# Fitting a nanobody to ribosomal protein bS6

An exposed β-sheet poses a mixed chemical problem: a binder must cover nonpolar side chains while leaving their charged neighbours with water or polar partners. This site on small ribosomal subunit protein bS6 sets methionine, leucine and aromatic rings among glutamates and arginines.

Target sequence: MRHYEAMILLTPELNDEQVEATLSRYQKVIQDQGGTVHEAGLWEKGRRPLAYPIRKKTEGIYLLMQFEAEAETPKELDRLLRIDDVVLRHIVLRQDPHEE

Starting nanobody: EVQLVESGGGLVKPGGSLRLSCAASGFTLSRYYMAWFRQAPGKEREFVSAIIRDELTPYARSVKGRFTISRDNAKNSLYLQMNSLRAEDTAVYYCAATRNSLFSILRGEGLYWGQGTLVTVSS

Every effect on binding described here comes from an interface score, with structures and outcomes computed rather than measured. Numbering runs sequentially along each chain, without an antibody scheme, and residues belong to the nanobody unless marked as the target's. Each variant is made from, and compared with, the working design, meaning the best so far.

## The sheet face

S101 in CDR3 hydrogen-bonds to target E5. What does S101T do?

Prediction: The score is essentially unchanged, so serine stays. T101 keeps that bond and adds one to target Q66, while R99 loses its salt bridge to target E99. Gain and loss may cancel.

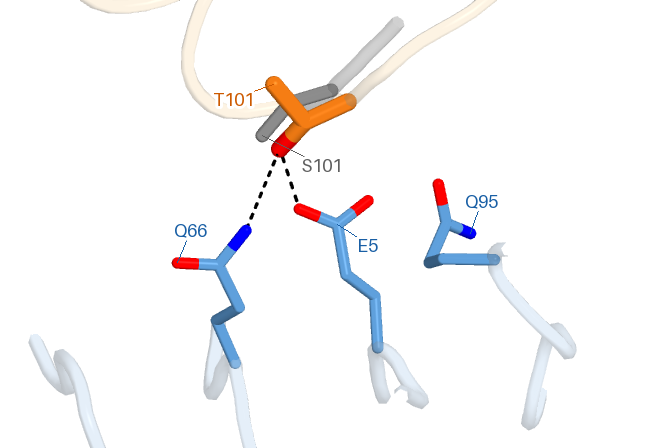
S101T, with the old side chain in gray, the new one in orange and target E5, Q66 and Q95 in blue. Only one of the repeated predictions is pictured each time, with dashes for its possible hydrogen bonds; the text follows the consensus of the predictions, so the two can differ.

L56 in CDR2 lies against target M7, Y62, R89 and I91. How does L56Y fare?

Prediction: It is inferior by the score. The model cannot place the complex reliably, so the new contacts are unknown. A rigid ring may be too bulky for the space leucine fills.

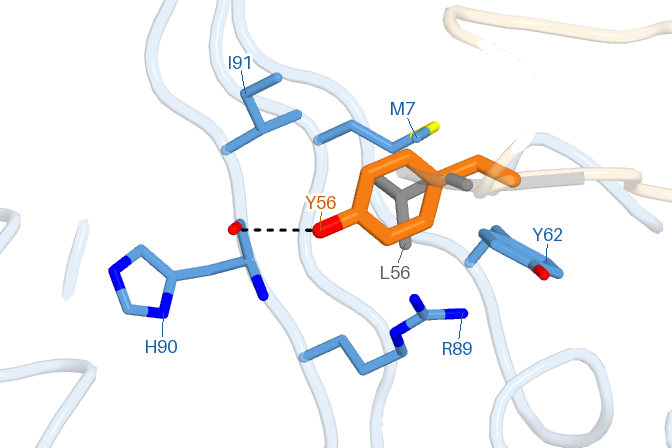
L56Y beside target M7, Y62, R89 and I91.

P58, also in CDR2, rests on the rings of target W43 and Y62. What follows from P58T?

Prediction: Predicted affinity falls sharply, and no dependable pose emerges. Threonine may bring a hydroxyl into a nonpolar contact while also releasing proline's backbone constraint.

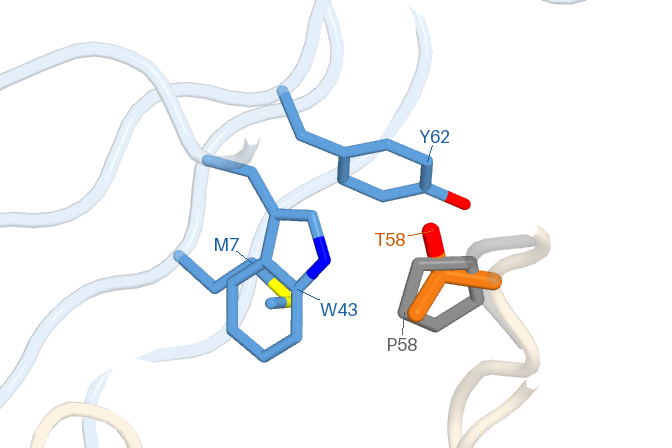
P58T laid onto the working design's pose, with target M7, W43 and Y62.

What if P58V puts valine against the same two target rings?

Prediction: The calculation has no clear preference, and proline stays. V58 touches both rings and target M7. The pose shifts: the F103 backbone bonds to target E5, while R53 leaves target I91 and I105 leaves target W43. Valine resembles threonine in shape, which suggests that polarity is threonine's main problem.

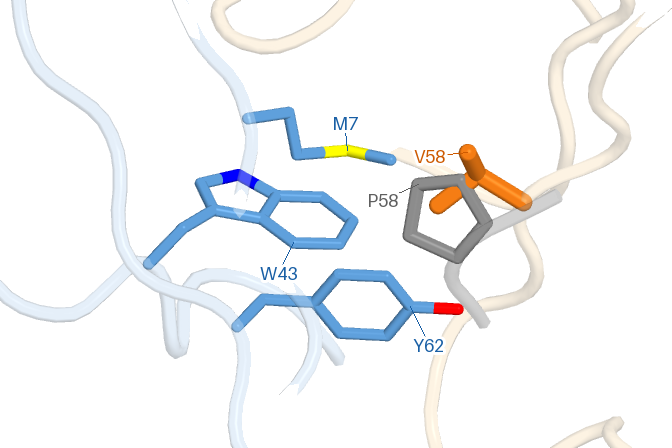
P58V with target M7, W43 and Y62.

## The target's C-terminal tail

N100 in CDR3 only grazes target Q95. Does N100H change anything?

Prediction: Predicted affinity holds about level, and the edit is not kept. H100 hydrogen-bonds to target Q95 through its own backbone, so the ring itself may add little.

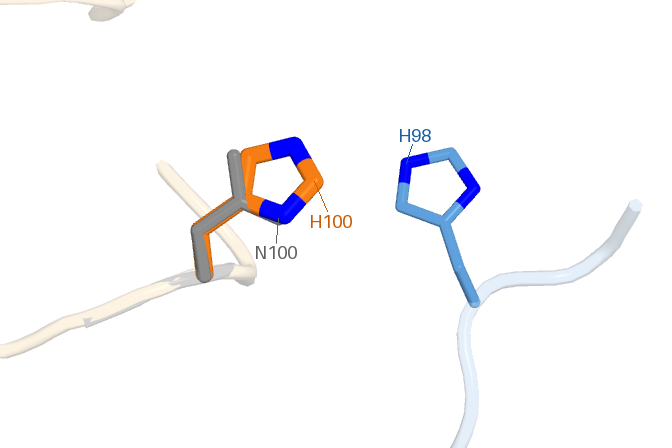
N100H near target H98.

Y32 in CDR1 makes glancing contact with target E100. What is the effect of Y32N?

Prediction: The two designs score alike, and tyrosine remains. N32 has no lasting target contact, consistent with a peripheral position.

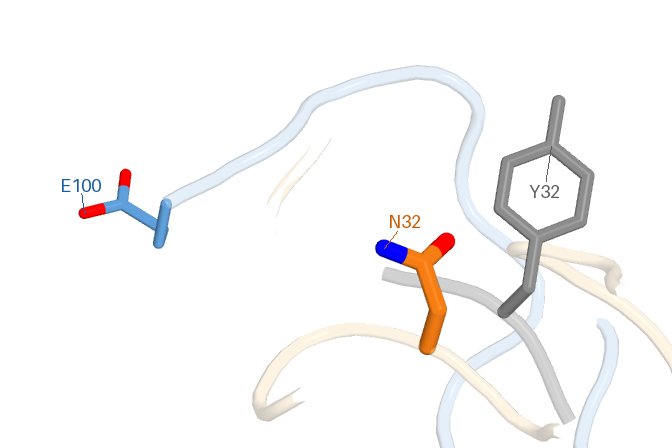
Y32N near target E100.

## The nonpolar patch and its borders

R53 in CDR2 lies along target I91 and L93. How does R53Y compare?

Prediction: The calculation disfavors it. Y53 touches the same pair, and the backbone of framework R61 gains a hydrogen bond to target E44. These contacts do not explain the decline.

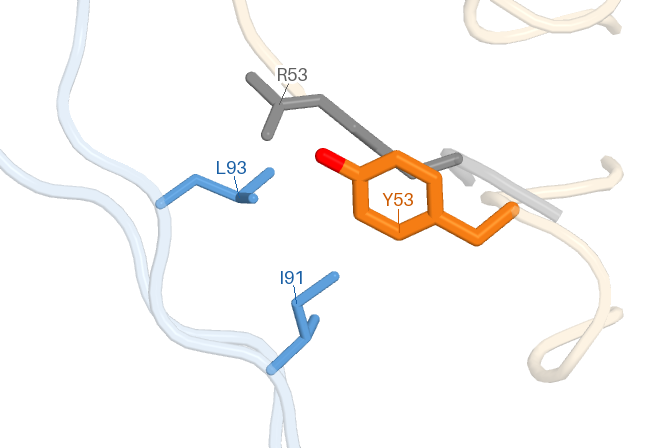
R53Y with target I91 and L93.

P58 still sits on target W43 and Y62. What does P58I bring?

Prediction: Predicted affinity is about the same, so proline is retained. In a shifted pose, I58 touches only target W43. R53 and L56 leave target I91, and K64 stops packing against target E59, but a new bond from the L106 backbone to target W43 may compensate.

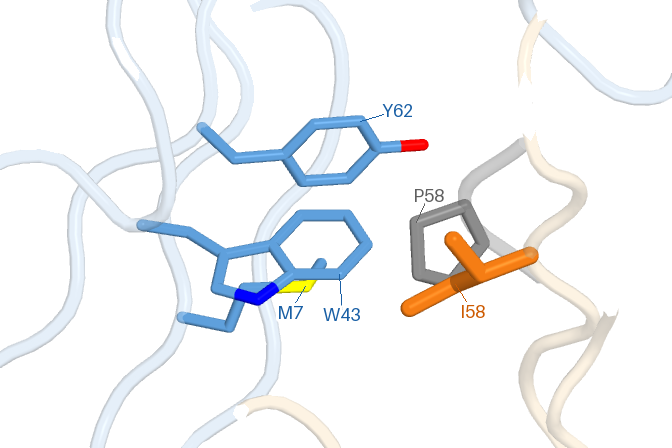
P58I among target M7, W43 and Y62.

L102 in CDR3 contacts target E5, M7, L64 and L93, and its backbone hydrogen-bonds to that glutamate. What happens with its isomer, in L102I?

Prediction: Predicted affinity rises, and L102I enters the working design. I102 keeps the bond and all those neighbours except target L64. Elsewhere, I52 reaches target M7 and I105 leaves target W43. Branching nearer the backbone may steady the loop or fit the sheet more closely.

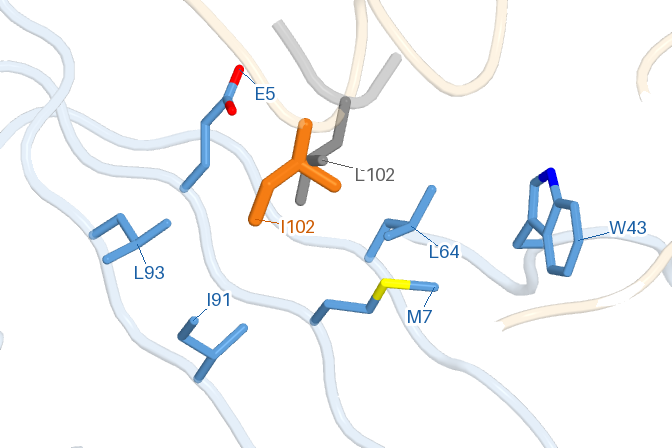
L102I with target E5, M7, L64 and L93.

T98 in CDR3 has no persistent contact with the target. What comes of T98R?

Prediction: The variant is superior by the score and becomes the working design. R98 hydrogen-bonds to the backbone of target E99; its length and positive charge plausibly suit the acidic tail. N100 now bonds to the backbone of target R94, the F103 backbone bonds to target E5, and E55 meets target R89. Together these may outweigh the contacts that I52, R53 and L56 lose with target M7, L93 and Y62, respectively.

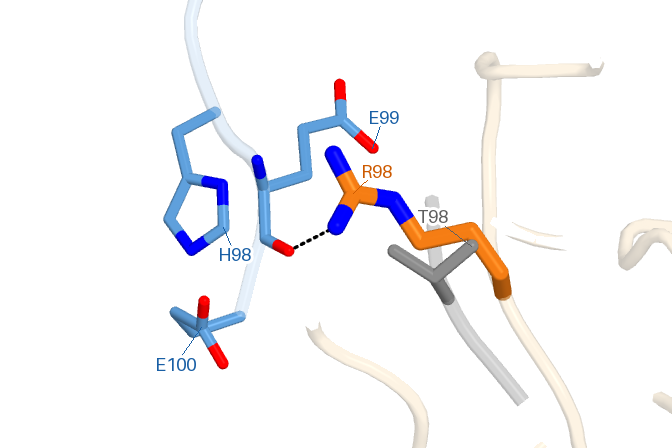
T98R beside target H98, E99 and E100.

## Around the target's tryptophan

P58 now touches target M7 as well as target W43 and Y62. How does P58L fare?

Prediction: It is disfavored by the calculation. L58 keeps the same partners, but CDR2 contacts rearrange: despite some gains by R53 and E55, I52 leaves target I91 and L56 leaves target L9. Leucine's bulk, farther from the backbone, may displace its neighbours.

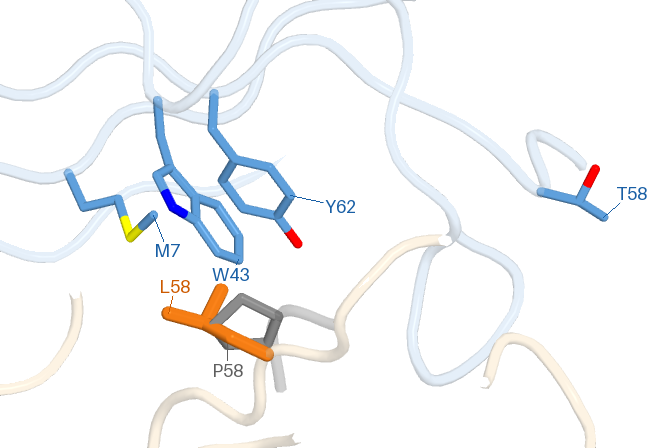
P58L with target M7, W43 and Y62.

L106 in CDR3 spans target W43 and L64. What does L106T do?

Prediction: It is far inferior by the score. T106 still meets target W43 but no longer reaches target L64. A shorter, polar side chain probably covers this greasy surface poorly, even though I52 and L56 regain contact with target M7 and Y62, respectively.

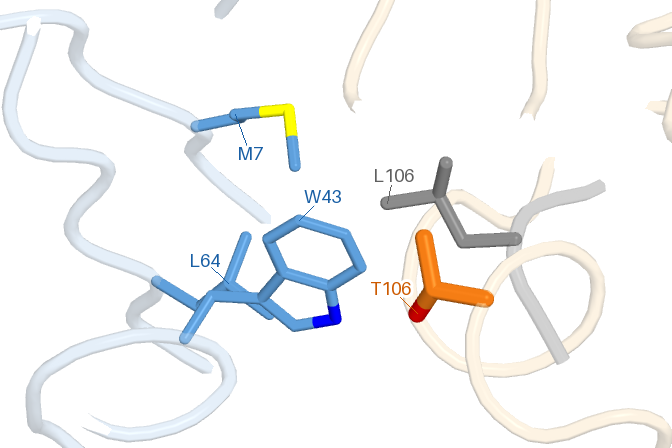
L106T beside target M7, W43 and L64.

What if P58Y puts an aromatic ring where proline meets target M7, W43 and Y62?

Prediction: The calculation strongly disfavors it and yields no trustworthy pose. Tyrosine is plausibly too large here, though no specific clash can be assigned.

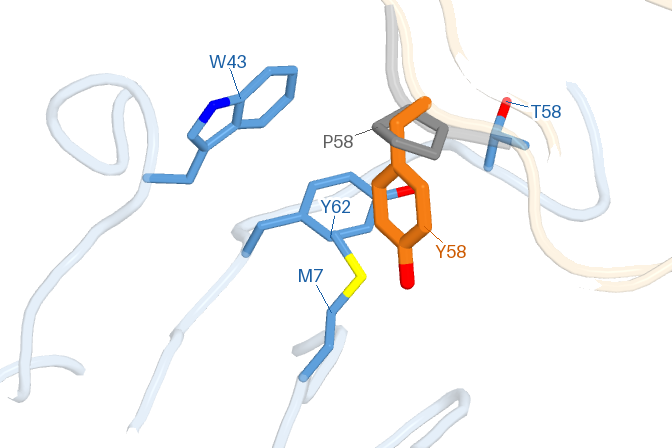
P58Y laid onto the working design's pose, with target M7, W43 and Y62.

P58M offers those same target residues a flexible side chain. How does it compare?

Prediction: Predicted affinity falls. M58 touches both rings but misses target M7. As with leucine, I52, E55 and L56 lose their packing against target I91, R89 and L9, respectively, again suggesting that extra reach disturbs CDR2.

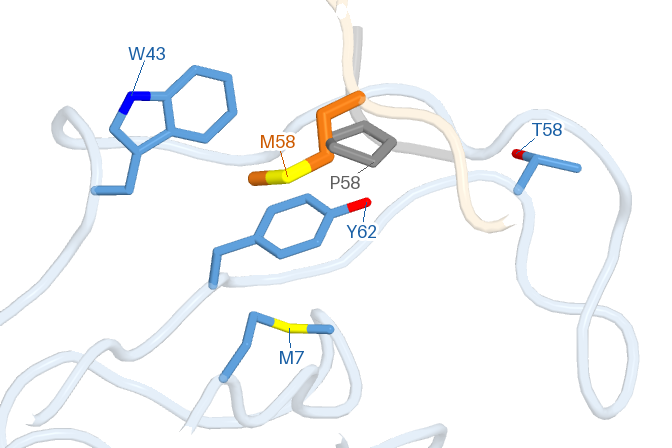
P58M among target M7, W43 and Y62.

## Across the strands

R53 now hydrogen-bonds to the backbone of target H90 and leans on target I91. What follows when R53G removes the side chain?

Prediction: The score hardly moves, and arginine stays. G53 makes no stable contact, and L56 leaves target I91. In possible compensation, I52 and L106 reach target M7, and R98 forms a salt bridge with target E100.

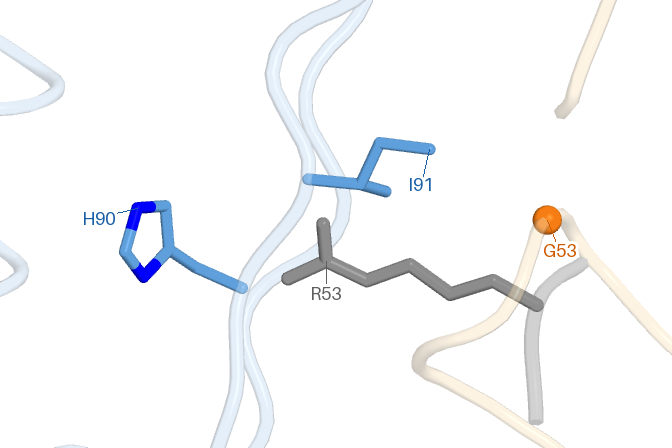
R53G near target H90 and I91.

Y33 in CDR1 rests against target L93. What is the effect of Y33L?

Prediction: The calculation favors it, and it is carried forward. L33 keeps that contact, I102 packs against target E5, and L106 gains target M7. E55 moves from target R89 to target I91, which L56 releases. The smaller side chain may let the loops settle more closely onto the sheet.

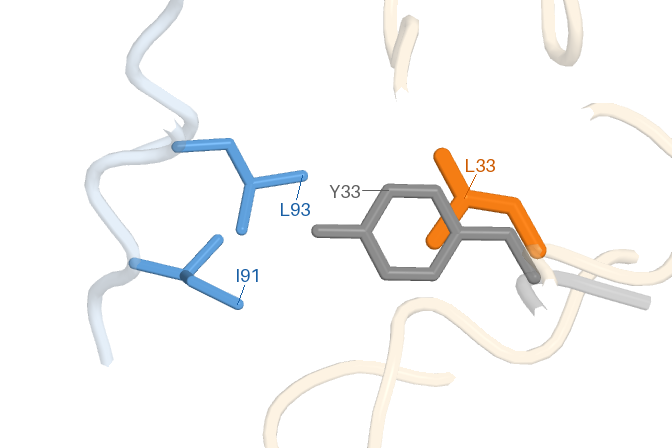
Y33L with target I91 and L93.

F103 in CDR3 covers target E5, E39, L64, M65 and Q66. What happens with F103V?

Prediction: The variant is inferior by the score. V103 retains the backbone bond to target E5 but loses target E39 and M65, and N100 loses its bond to target R94. Valine seems too small to replace the broad ring.

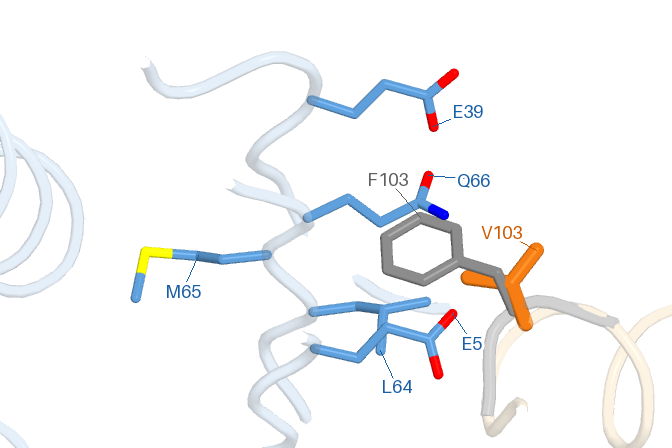
F103V with target E5, E39, L64, M65 and Q66.

S101 still hydrogen-bonds to target E5. How does S101Y fare?

Prediction: Predicted affinity falls. Y101 gives up that bond, lies against target Q95 and D96, and bonds to the latter's backbone. Y59 leaves target A51 and N100 loses its bond to target R94, although R61 escapes the like charge of target R48. Since threonine is tolerated, a short hydroxyl-bearing side chain probably suits this position.

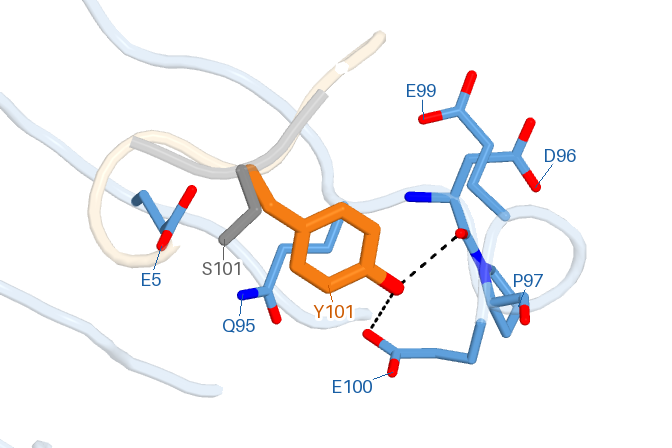
S101Y near target E5, Q95 and D96.

## The whole interface

The best design carries Y33L/T98R/L102I. It is far superior to the start by the score, and its interface is modelled with confidence.

Final sequence: EVQLVESGGGLVKPGGSLRLSCAASGFTLSRYLMAWFRQAPGKEREFVSAIIRDELTPYARSVKGRFTISRDNAKNSLYLQMNSLRAEDTAVYYCAARRNSIFSILRGEGLYWGQGTLVTVSS

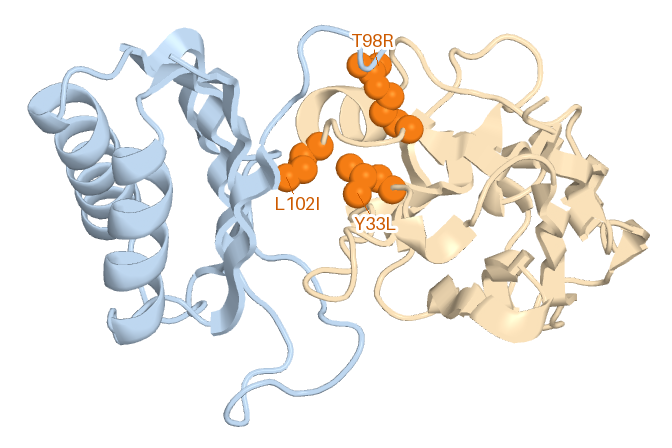
The final complex, with the target pale blue, the nanobody pale orange and the Y33L/T98R/L102I side chains as orange spheres.

The predictions favor well-fitted nonpolar cover for the sheet: leucine at 33 against target L93, isoleucine at 102 over target M7 and L93, a broad phenylalanine at 103, and leucine at 106 across target M7, W43 and L64. In CDR2 they favor leucine at 56 and proline at 58, where valine and isoleucine, tested only in the starting design, are also tolerated.

Around that core, the calculation favors polar links: a small hydroxyl at 101 and the backbone of 102 and 103 for target E5, and arginine at 98 for the tail. The modelled interface also retains framework F47 against target W43 and a salt bridge from R107 to target E39.

The predictions argue against tyrosine at 53, 56, 58 or 101, threonine at 58 or 106, leucine or methionine at 58, and valine at 103. Nonpolar character alone is not enough in these models, where even leucine and isoleucine can rank differently.